A binder to this site on Snakin-1, a cysteine-rich antimicrobial peptide of flowering plants, has to cope with a chemically mixed surface. A helix and the neighbouring loops present an aspartate, an arginine and a tyrosine among mostly small residues, and any charged or polar group that becomes buried needs a partner to replace the water it loses. The binder considered here is an antibody Fv. All structures are computer models, and each effect on binding is predicted from the modelled interface rather than measured.

The target sequence is: MKLIKVASALESPGALQPTVDCGNECSRRCADAGVQDRCLKYCGICCRLCKCVPSGTYGNKHECACYRDKLSSKGKPKCP

The starting Fv is: VH: QVQLQESGPGLVAPSQSLSITCTVSGFSLTESHINWVRQPPGKGLEWLGMINHGGSTNYNSALKSRLSISKDNSKSQVFLKMNSLHTDDTARYYCARKEPNGKIYWGQGTTVTVSS VL: DIVLTQSPASLSASVGETVTITCRASGNVFGVLAWYQQKQGKSPQLLVYYADKLFDGVPSRFSGSGSGTQYSLKINSLQPDDFGSYYCQHMFGPKTFGGGTKLEIK

Modelled complex:
Amino acid sequence: MKLIKVASALESPGALQPTVDCGNECSRRCADAGVQDRCLKYCGICCRLCKCVPSGTYGNKHECACYRDKLSSKGKPKCP
Amino acid sequence: QVQLQESGPGLVAPSQSLSITCTVSGFSLTESHINWVRQPPGKGLEWLGMINHGGSTNYNSALKSRLSISKDNSKSQVFLKMNSLHTDDTARYYCARKEPNGKIYWGQGTTVTVSS
Amino acid sequence: DIVLTQSPASLSASVGETVTITCRASGNVFGVLAWYQQKQGKSPQLLVYYADKLFDGVPSRFSGSGSGTQYSLKINSLQPDDFGSYYCQHMFGPKTFGGGTKLEIK
């Protein structure tokens, strides 16, 4: 019963709470996308499900296994 | 060691088309995004468009109808074409490499003058 | 397209002074914003990317900050080599530039 440790972490703004800002993360991820609205849509869906977006504007999907492994209905990678 | 070099026609007549080649070295076009930017004499910078690592393009909406960007990955070349030139298209034209991490490397630029 | 408004358009300052240049966006650019220095007759040189990350080899007297629609470039202890033009550019979608700020020696 160590609620004090958890409560202290939750009181700090942003820096101590393990949250992903999907708006900012996907805006960076999709900066160079050919169809930006589509990239933002699917990045947002994947980010909300996976709580992770790979670094950079492309690649680095090894950083986020959930994001890397999502597939579309056609069996292709869903997340940009 | 990353290098970008623009090569263009120098002088072009109005209503004709502009073609500029960006030749790159020290990186692969399949791993980078290439942007085109111009600067009229004495004025600010204007983004023209880009081609990403996979070949998708995006253009300045004001110039979109006149622009085409393409590349040949095997020749390490990126091409800018602009149709229906006006004298206001006189500028120094740059290509620039954007890495996935957000770092940007510029070519030296090439001057294009549109005049009769 | 998002419009970037740079302020001031020109600025006179002395060596050793600290100056701040601002860039206001007409819409949120989510920190995807770069700052460039351009000397007359030369290509632009990247100073800051992603709002606050210093490019390799750029002196630490340069710093970027901001979020949302408001961004700044600060130059501490101006050196003779710092005089020239400065541009911000957002890189979210169509990548527009600010109008520039000319920093001149007083």
């Amino acid at each position: 019963m160590k609620l004090i440790k958890v409560a202290s972490a939750l009181e700090s703004p942003g820096a101590l709470q393990p949250t992903v800002d999907c708006g900012n993360e996907c805006s960076r991820r999709c900066a160079d996308a050919g169809v930006q609205d589509r990239c933002l849509k699917y990045c947002g869906i994947c980010c909300r499900l996976c709580k992770c977006v790979p670094s950079g504007t492309y690649g680095n999907k090894h950083e986020c296994a959930c994001y890397r492994d999502k597939l579309s209905s056609k069996g292709k990678p869903k997340c940009p | 060691q990353v290098q970008l070099q623009e090569s263009g026609p120098g002088l072009v007549a109005p209503s004709q088309s502009l073609s500029i080649t960006c030749t790159v070295s020290g990186f692969s076009l399949t791993e980078s995004h290439i942007n085109w930017v111009r600067q009229p004499p004495g004025k600010g910078l204007e983004w023209l468009g880009m081609i990403n690592h996979g070949g998708s393009t995006n253009y300045n909406s004001a110039l979109k109808s006149r622009l085409s960007i393409s590349k040949d990955n095997s020749k390490s070349q990126v091409f800018l074409k602009m149709n229906s030139l006006h004298t206001d298209d006189t500028a120094r034209y740059y290509c620039a490499r954007k890495e996935p991490n957000g770092k940007i490397y510029w070519g030296q630029g090439t001057t294009v003058t549109v005049s009769s | 397209d998002i419009v970037l408004t740079q302020s001031p358009a020109s600025l006179s300052a002395s060596v050793g002074e600290t100056v701040t240049i601002t860039c206001r966006a007409s819409g949120n650019v989510f920190g995807v914003l770069a700052w460039y220095q351009q000397k007359q007759g030369k290509s632009p040189q990247l100073l800051v990317y992603y709002a606050d990350k210093l490019f390799d080899g750029v002196p630490s007297r340069f710093s970027g900050s901001g979020s949302g629609t408001q961004y700044s470039l600060k130059i501490n202890s101006l050196q003779p080599d710092d005089f020239g033009s400065y541009y911000c550019q957002h890189m979210f979608g169509p990548k527009t530039f600010g109008g520039g700020t000319k920093l001149e020696i007083k």

Binder residues are marked HC for the heavy chain or LC for the light chain, and unmarked residues belong to the target. Numbering runs sequentially along each chain and follows no antibody scheme.

In the starting model, target D32 forms salt bridges with HC K98 and LC K95, hydrogen-bonds to HC H33 and lies against HC M50, while HC N52 holds its backbone. Target Y58 rests against HC H33, HC H53 and HC P100 and hydrogen-bonds to the backbone of HC E31 and HC S32. The light chain covers the helical surface, with LC F30 at S27, LC V32 and LC Y50 at R28, and LC F92 across S27, Q36 and L40. Each mutant is compared with the parent sequence, meaning the best design at that point.

The mutant HC H53→M/HC P100→A is predicted to destabilize the complex. Both original rings, in CDR-H2 and CDR-H3 respectively, lie against target Y58, and the proline also makes a backbone-to-backbone hydrogen bond with T57. A flexible methionine and a small alanine may enclose the tyrosine less well, but the mutant has no reliable pose and the two effects cannot be separated. Neither swap is kept.

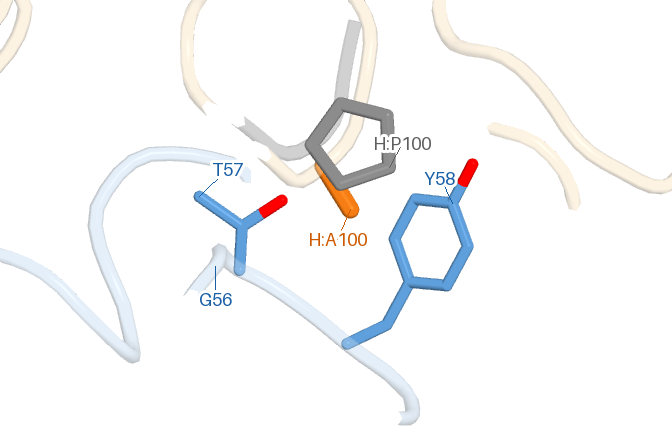
HC P100→A beside target G56, T57 and Y58, with the old side chain in gray, the new one in orange and target residues in blue. Each close-up shows one of several predicted models, with close polar atoms joined by dashes; the description keeps to bonds found in a majority of the models.

With LC F30→Y, the modelled interface improves greatly. The CDR-L1 ring retains its contact with S27 and now reaches G23, where the absence of a side chain plausibly lets it approach the helix closely. No hydrogen bond is seen for the added hydroxyl, so the gain may reflect better seating overall: LC V32 gains contact with S27 and HC H33 bonds to T57, although LC K53 comes near the similarly charged R28. This mutant becomes the parent sequence.

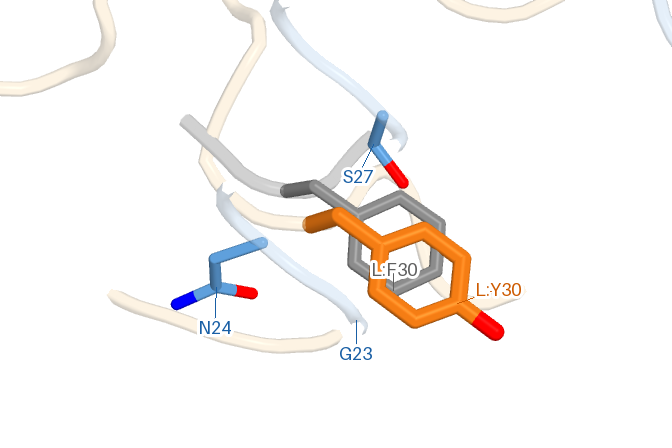
LC F30→Y with target G23, N24 and S27.

Combining HC P100→R/LC Y30→W gives what is expected to be a much weaker binder. In the parent sequence, the proline lies at T57 and Y58 and the tyrosine at G23 and S27. Both replacements are larger and could crowd these surfaces, though no dependable pose emerges to show whether either does. The pair is discarded.

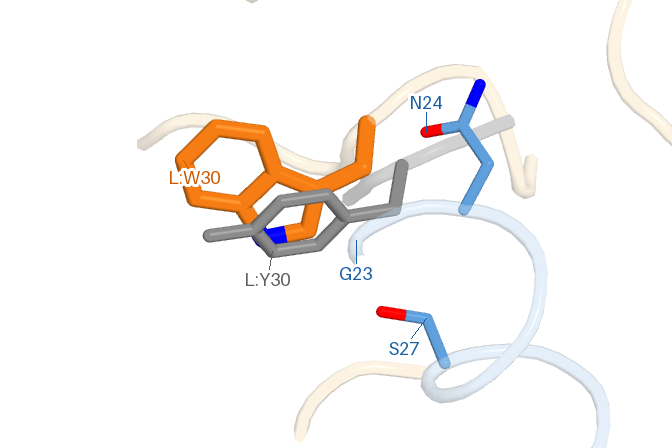
LC Y30→W, overlaid on the parent pose, near target G23, N24 and S27.

HC K98→Y, in CDR-H3, is expected to hurt severely. The lysine lies against D32 and pairs with its charge, whereas the tyrosine mutant cannot be placed with confidence. A bulky neutral ring probably leaves the carboxylate poorly compensated, even with LC K95 still present. The lysine stays.

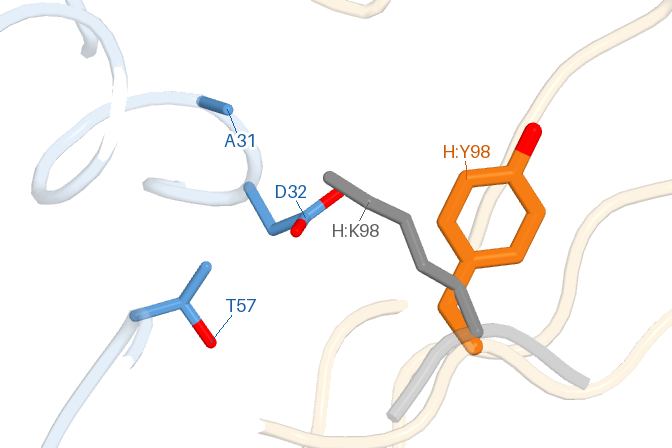
HC K98→Y, superimposed on the parent pose, with target A31, D32 and T57.

The single swap HC H53→R is predicted to destabilize the complex strongly and is not retained. Histidine offers a compact ring to target Y58. Arginine can also stack on aromatic residues, but its longer, charged side chain may not fit this position; the model is too uncertain to define its contacts.

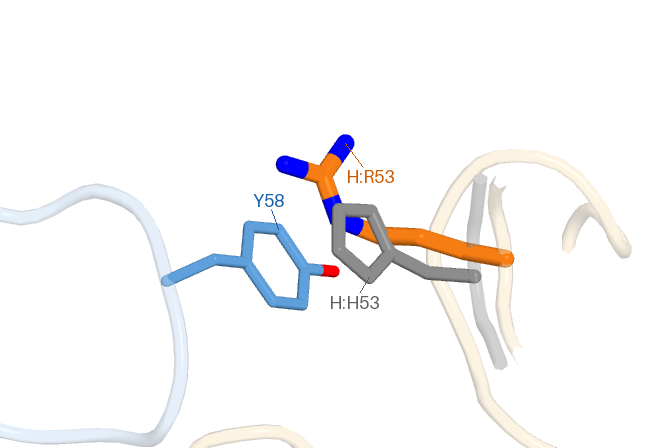
HC H53→R next to target Y58.

When CDR-H2 carries HC N58→M, the modelled interface deteriorates sharply. The asparagine only grazes A33 and G34, and methionine makes similarly faint contact with A31, D32 and A33. The pose shifts, however, and the hydrogen bonds from HC H33 to T57 and from the LC G93 backbone to Q36 disappear. This peripheral swap seems to disturb the fit elsewhere, and it is dropped.

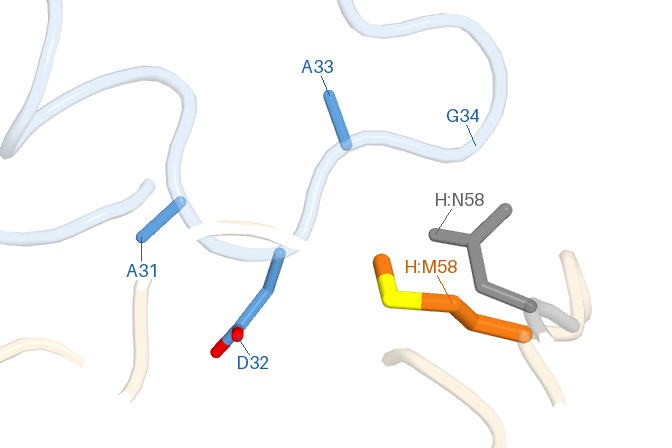
HC N58→M alongside target A31, D32, A33 and G34.

A far weaker binder is expected from LC Y30→N/LC Y50→L. The swaps remove the CDR-L1 ring over G23 and S27 and the CDR-L2 ring against R28, and no convincing pose remains. Loss of broad aromatic contact with the helix is a reasonable explanation, although the share of each swap is unknown. Both tyrosines are retained.

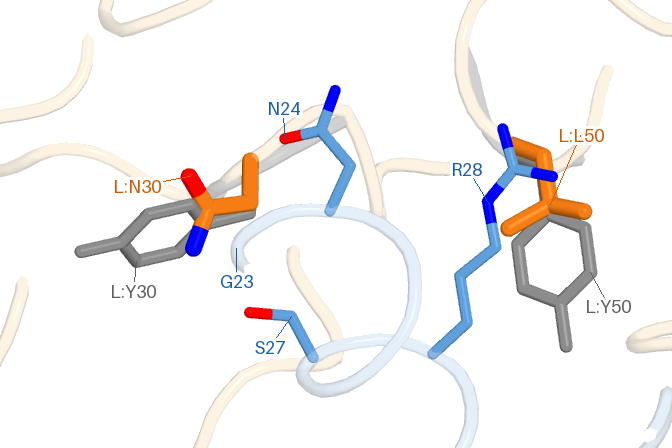
LC Y30→N/LC Y50→L, laid over the parent pose, with target G23, N24, S27 and R28.

In CDR-H1, HC H33→K is predicted to be highly destabilizing. The histidine links two target loops, touching D32 and Y58 while hydrogen-bonding to T57. Lysine could in principle pair with D32, but the mutant has no well-defined placement, which suggests that another positive charge cannot substitute for the ring's shape and bonding geometry. The parent sequence stands.

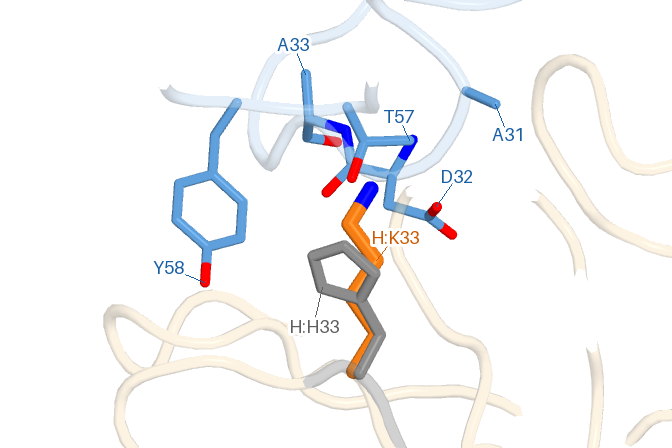
HC H33→K, overlaid on the parent pose, among target A31, D32, A33, T57 and Y58.

The pair HC H53→M/LC G93→Y is expected to hurt a great deal and is set aside. One swap removes a ring from beside target Y58; the other puts a large side chain on a CDR-L3 glycine whose backbone bonds to Q36. Poorer packing or a distorted loop could be responsible, but the mutant's geometry is too uncertain to decide.

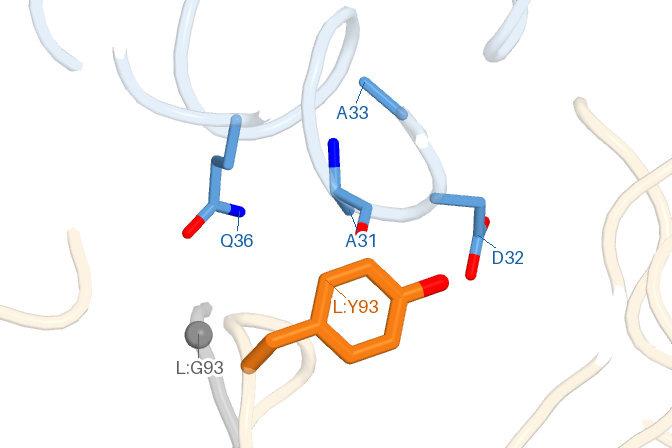
LC G93→Y, placed on the parent pose, near target A31, D32, A33 and Q36.

For HC E31→Y/HC H33→S, the prediction is a much less stable complex. HC E31 bonds to Y58 through its backbone, which another residue could also supply, whereas serine is probably too short to span D32, T57 and Y58 as HC H33 does. That makes the histidine's loss a plausible cause, but there is no trustworthy pose and the new tyrosine may contribute. Neither swap goes forward.

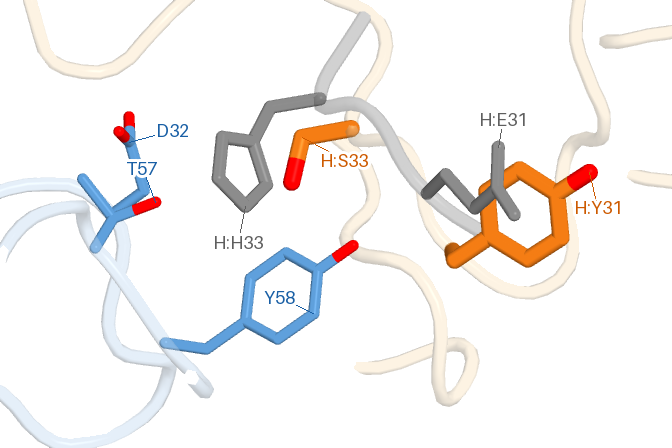
HC E31→Y/HC H33→S, superimposed on the parent pose, with target D32, T57 and Y58.

With HC P100→V/LC K95→L, the modelled interface deteriorates greatly, and the mutant is rejected. LC K95, in CDR-L3, provides a salt bridge to D32 and a hydrogen bond to the A31 backbone, neither of which a leucine side chain can make. Valine may also fit against Y58 differently from proline. Without a settled pose, the lost charge remains a likely but unisolated cause.

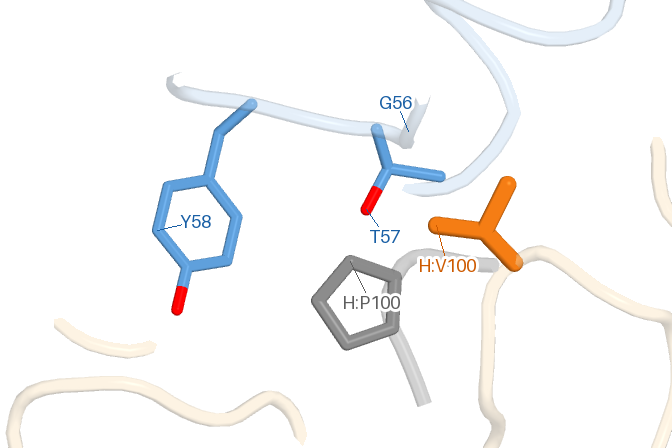
HC P100→V, laid over the parent pose, beside target G56, T57 and Y58.

HC N58→T is expected to yield a far weaker binder. Light contact with A33 and G34 becomes light contact with G34 alone, a difference too small to explain so large an effect. Asparagine is kept.

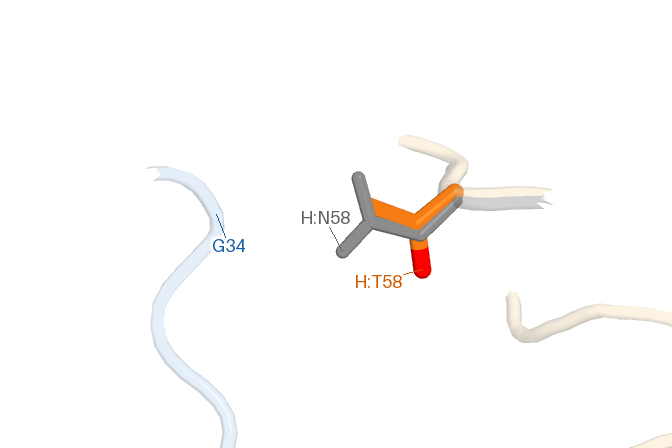
HC N58→T near target G34, with the parent binder overlaid on the mutant pose.

Two CDR-H2 swaps, HC N52→H/HC S56→N, are together predicted to destabilize the complex severely. HC N52 hydrogen-bonds to the D32 backbone, and HC S56 just brushes G34. Larger side chains might break that bond or hold the target loop away, though the mutant's contacts cannot be assigned reliably. The parent sequence is unchanged.

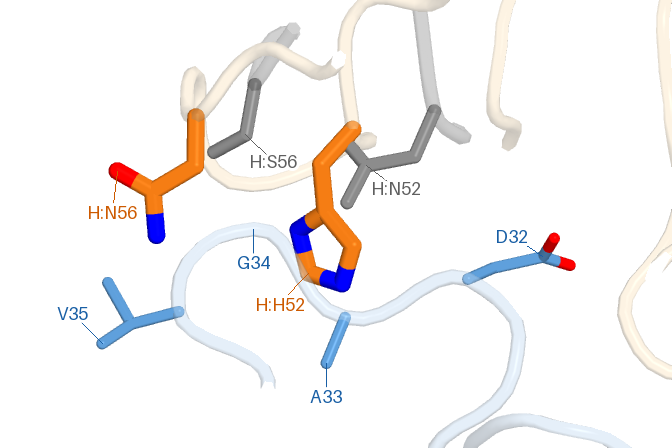
HC N52→H/HC S56→N with target D32, A33, G34 and V35.

The swap HC N58→Y is expected to hurt badly and is not adopted. The parent's glancing contacts with A33 and G34 give way to an unresolved pose. Bulk alone cannot account for this position, since the small threonine fares poorly along with methionine and tyrosine. Asparagine's particular amide geometry may be what matters.

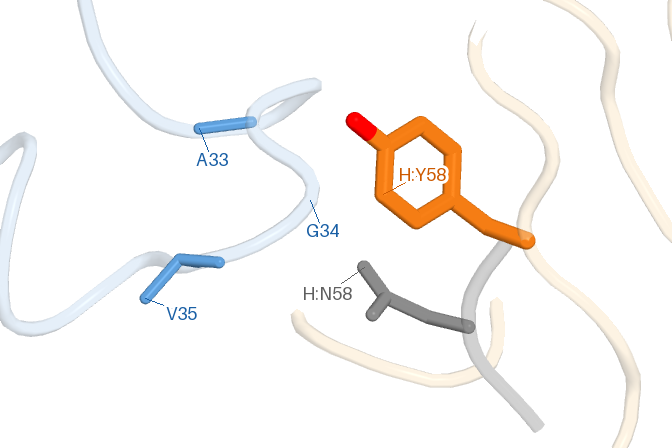
HC N58→Y beside target A33, G34 and V35.

The mutant LC G31→R/LC F92→A is predicted to stabilize the complex. In CDR-L1, a glycine with no steady target contact becomes an arginine that grazes N24. In CDR-L3, the phenylalanine's packing against S27, Q36 and L40 shrinks to a faint touch on Q36, and the LC G93 backbone bond to Q36 is lost. LC K53 no longer sits near R28, which may relieve repulsion, but the contacts otherwise explain the gain poorly. Neither swap can be credited alone, and both enter the parent sequence.

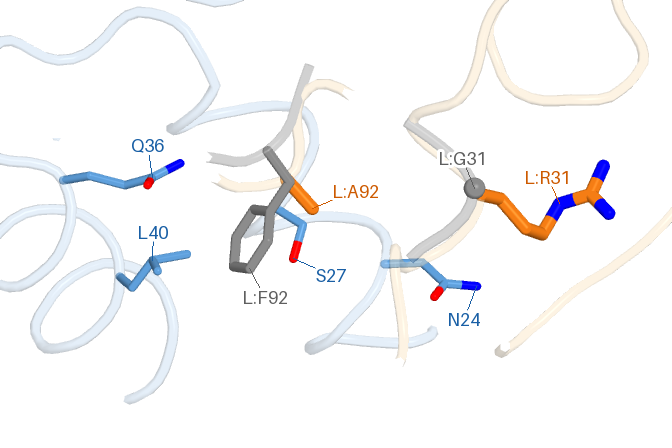
LC G31→R/LC F92→A with target N24, S27, Q36 and L40.

HC P100→N/LC M91→I is expected to help. Where proline offered packing against Y58 and a backbone bond to T57, asparagine lies against G56 and Y58 and hydrogen-bonds to T57 itself and to the backbone of T57 and Y58. An amide, which both donates and accepts hydrogen bonds, appears well suited to this loop. In CDR-L3, isoleucine keeps methionine's slight contact with A31 but not with Q36. Nearby, LC A92 now packs against A31 and LC G93 makes a backbone-to-backbone bond with it, while a bond from HC N58 to the A33 backbone is lost. Either region could supply the gain, and both swaps are carried forward.

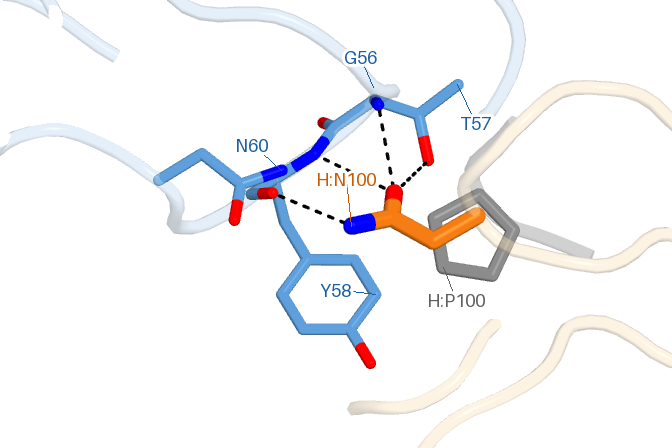
HC P100→N among target G56, T57, Y58 and N60.

HC E31→D leaves predicted binding essentially unchanged. Aspartate preserves the charge and the hydrogen bond to target Y58, presumably because that bond comes from the CDR-H1 backbone and depends little on side-chain length. The parent sequence keeps its glutamate.

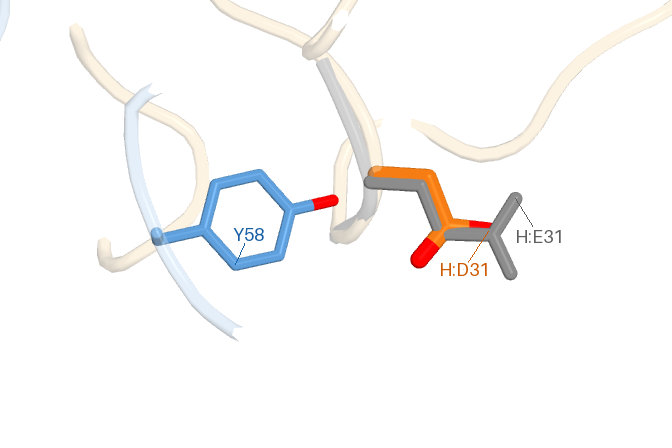
HC E31→D next to target Y58.

The best design overall therefore carries HC P100→N/LC F30→Y/LC G31→R/LC M91→I/LC F92→A. Its interface is modelled with confidence, and it is expected to be a much stronger binder than the starting Fv.

Its sequence is: VH: QVQLQESGPGLVAPSQSLSITCTVSGFSLTESHINWVRQPPGKGLEWLGMINHGGSTNYNSALKSRLSISKDNSKSQVFLKMNSLHTDDTARYYCARKENNGKIYWGQGTTVTVSS VL: DIVLTQSPASLSASVGETVTITCRASGNVYRVLAWYQQKQGKSPQLLVYYADKLFDGVPSRFSGSGSGTQYSLKINSLQPDDFGSYYCQHIAGPKTFGGGTKLEIK

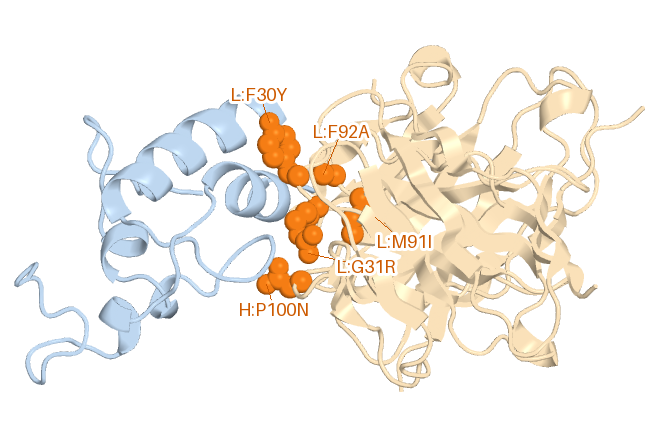
The whole final complex, with the target in pale blue, the binder in pale orange and side chains that differ from the start as orange spheres.

The predictions favor a binder that surrounds target D32 with complementary chemistry: lysines at HC 98 and LC 95 for its charge, HC N52 for its backbone and HC M50 for packing. They favor compact histidine rings at HC 33 and HC 53 against target Y58, and aromatic cover on the helix, with LC Y50 at R28 and especially LC Y30 over G23, N24 and S27, the only gain traced to a single swap. An amide at HC 100 and a small residue at LC 92 suit the loops around T57 and A31, although each is supported only together with its partner swap, LC I91 and LC R31 respectively.

The models argue against replacing the lysines with neutral residues, exchanging the histidines for long cationic side chains, or altering HC N58 merely because its contacts look slight. Paired swaps also caution against removing both light-chain tyrosines from the helix or adding bulk at LC G93, HC N52 and HC S56. At HC 31, where the backbone makes the contact, either acidic side chain is predicted to serve.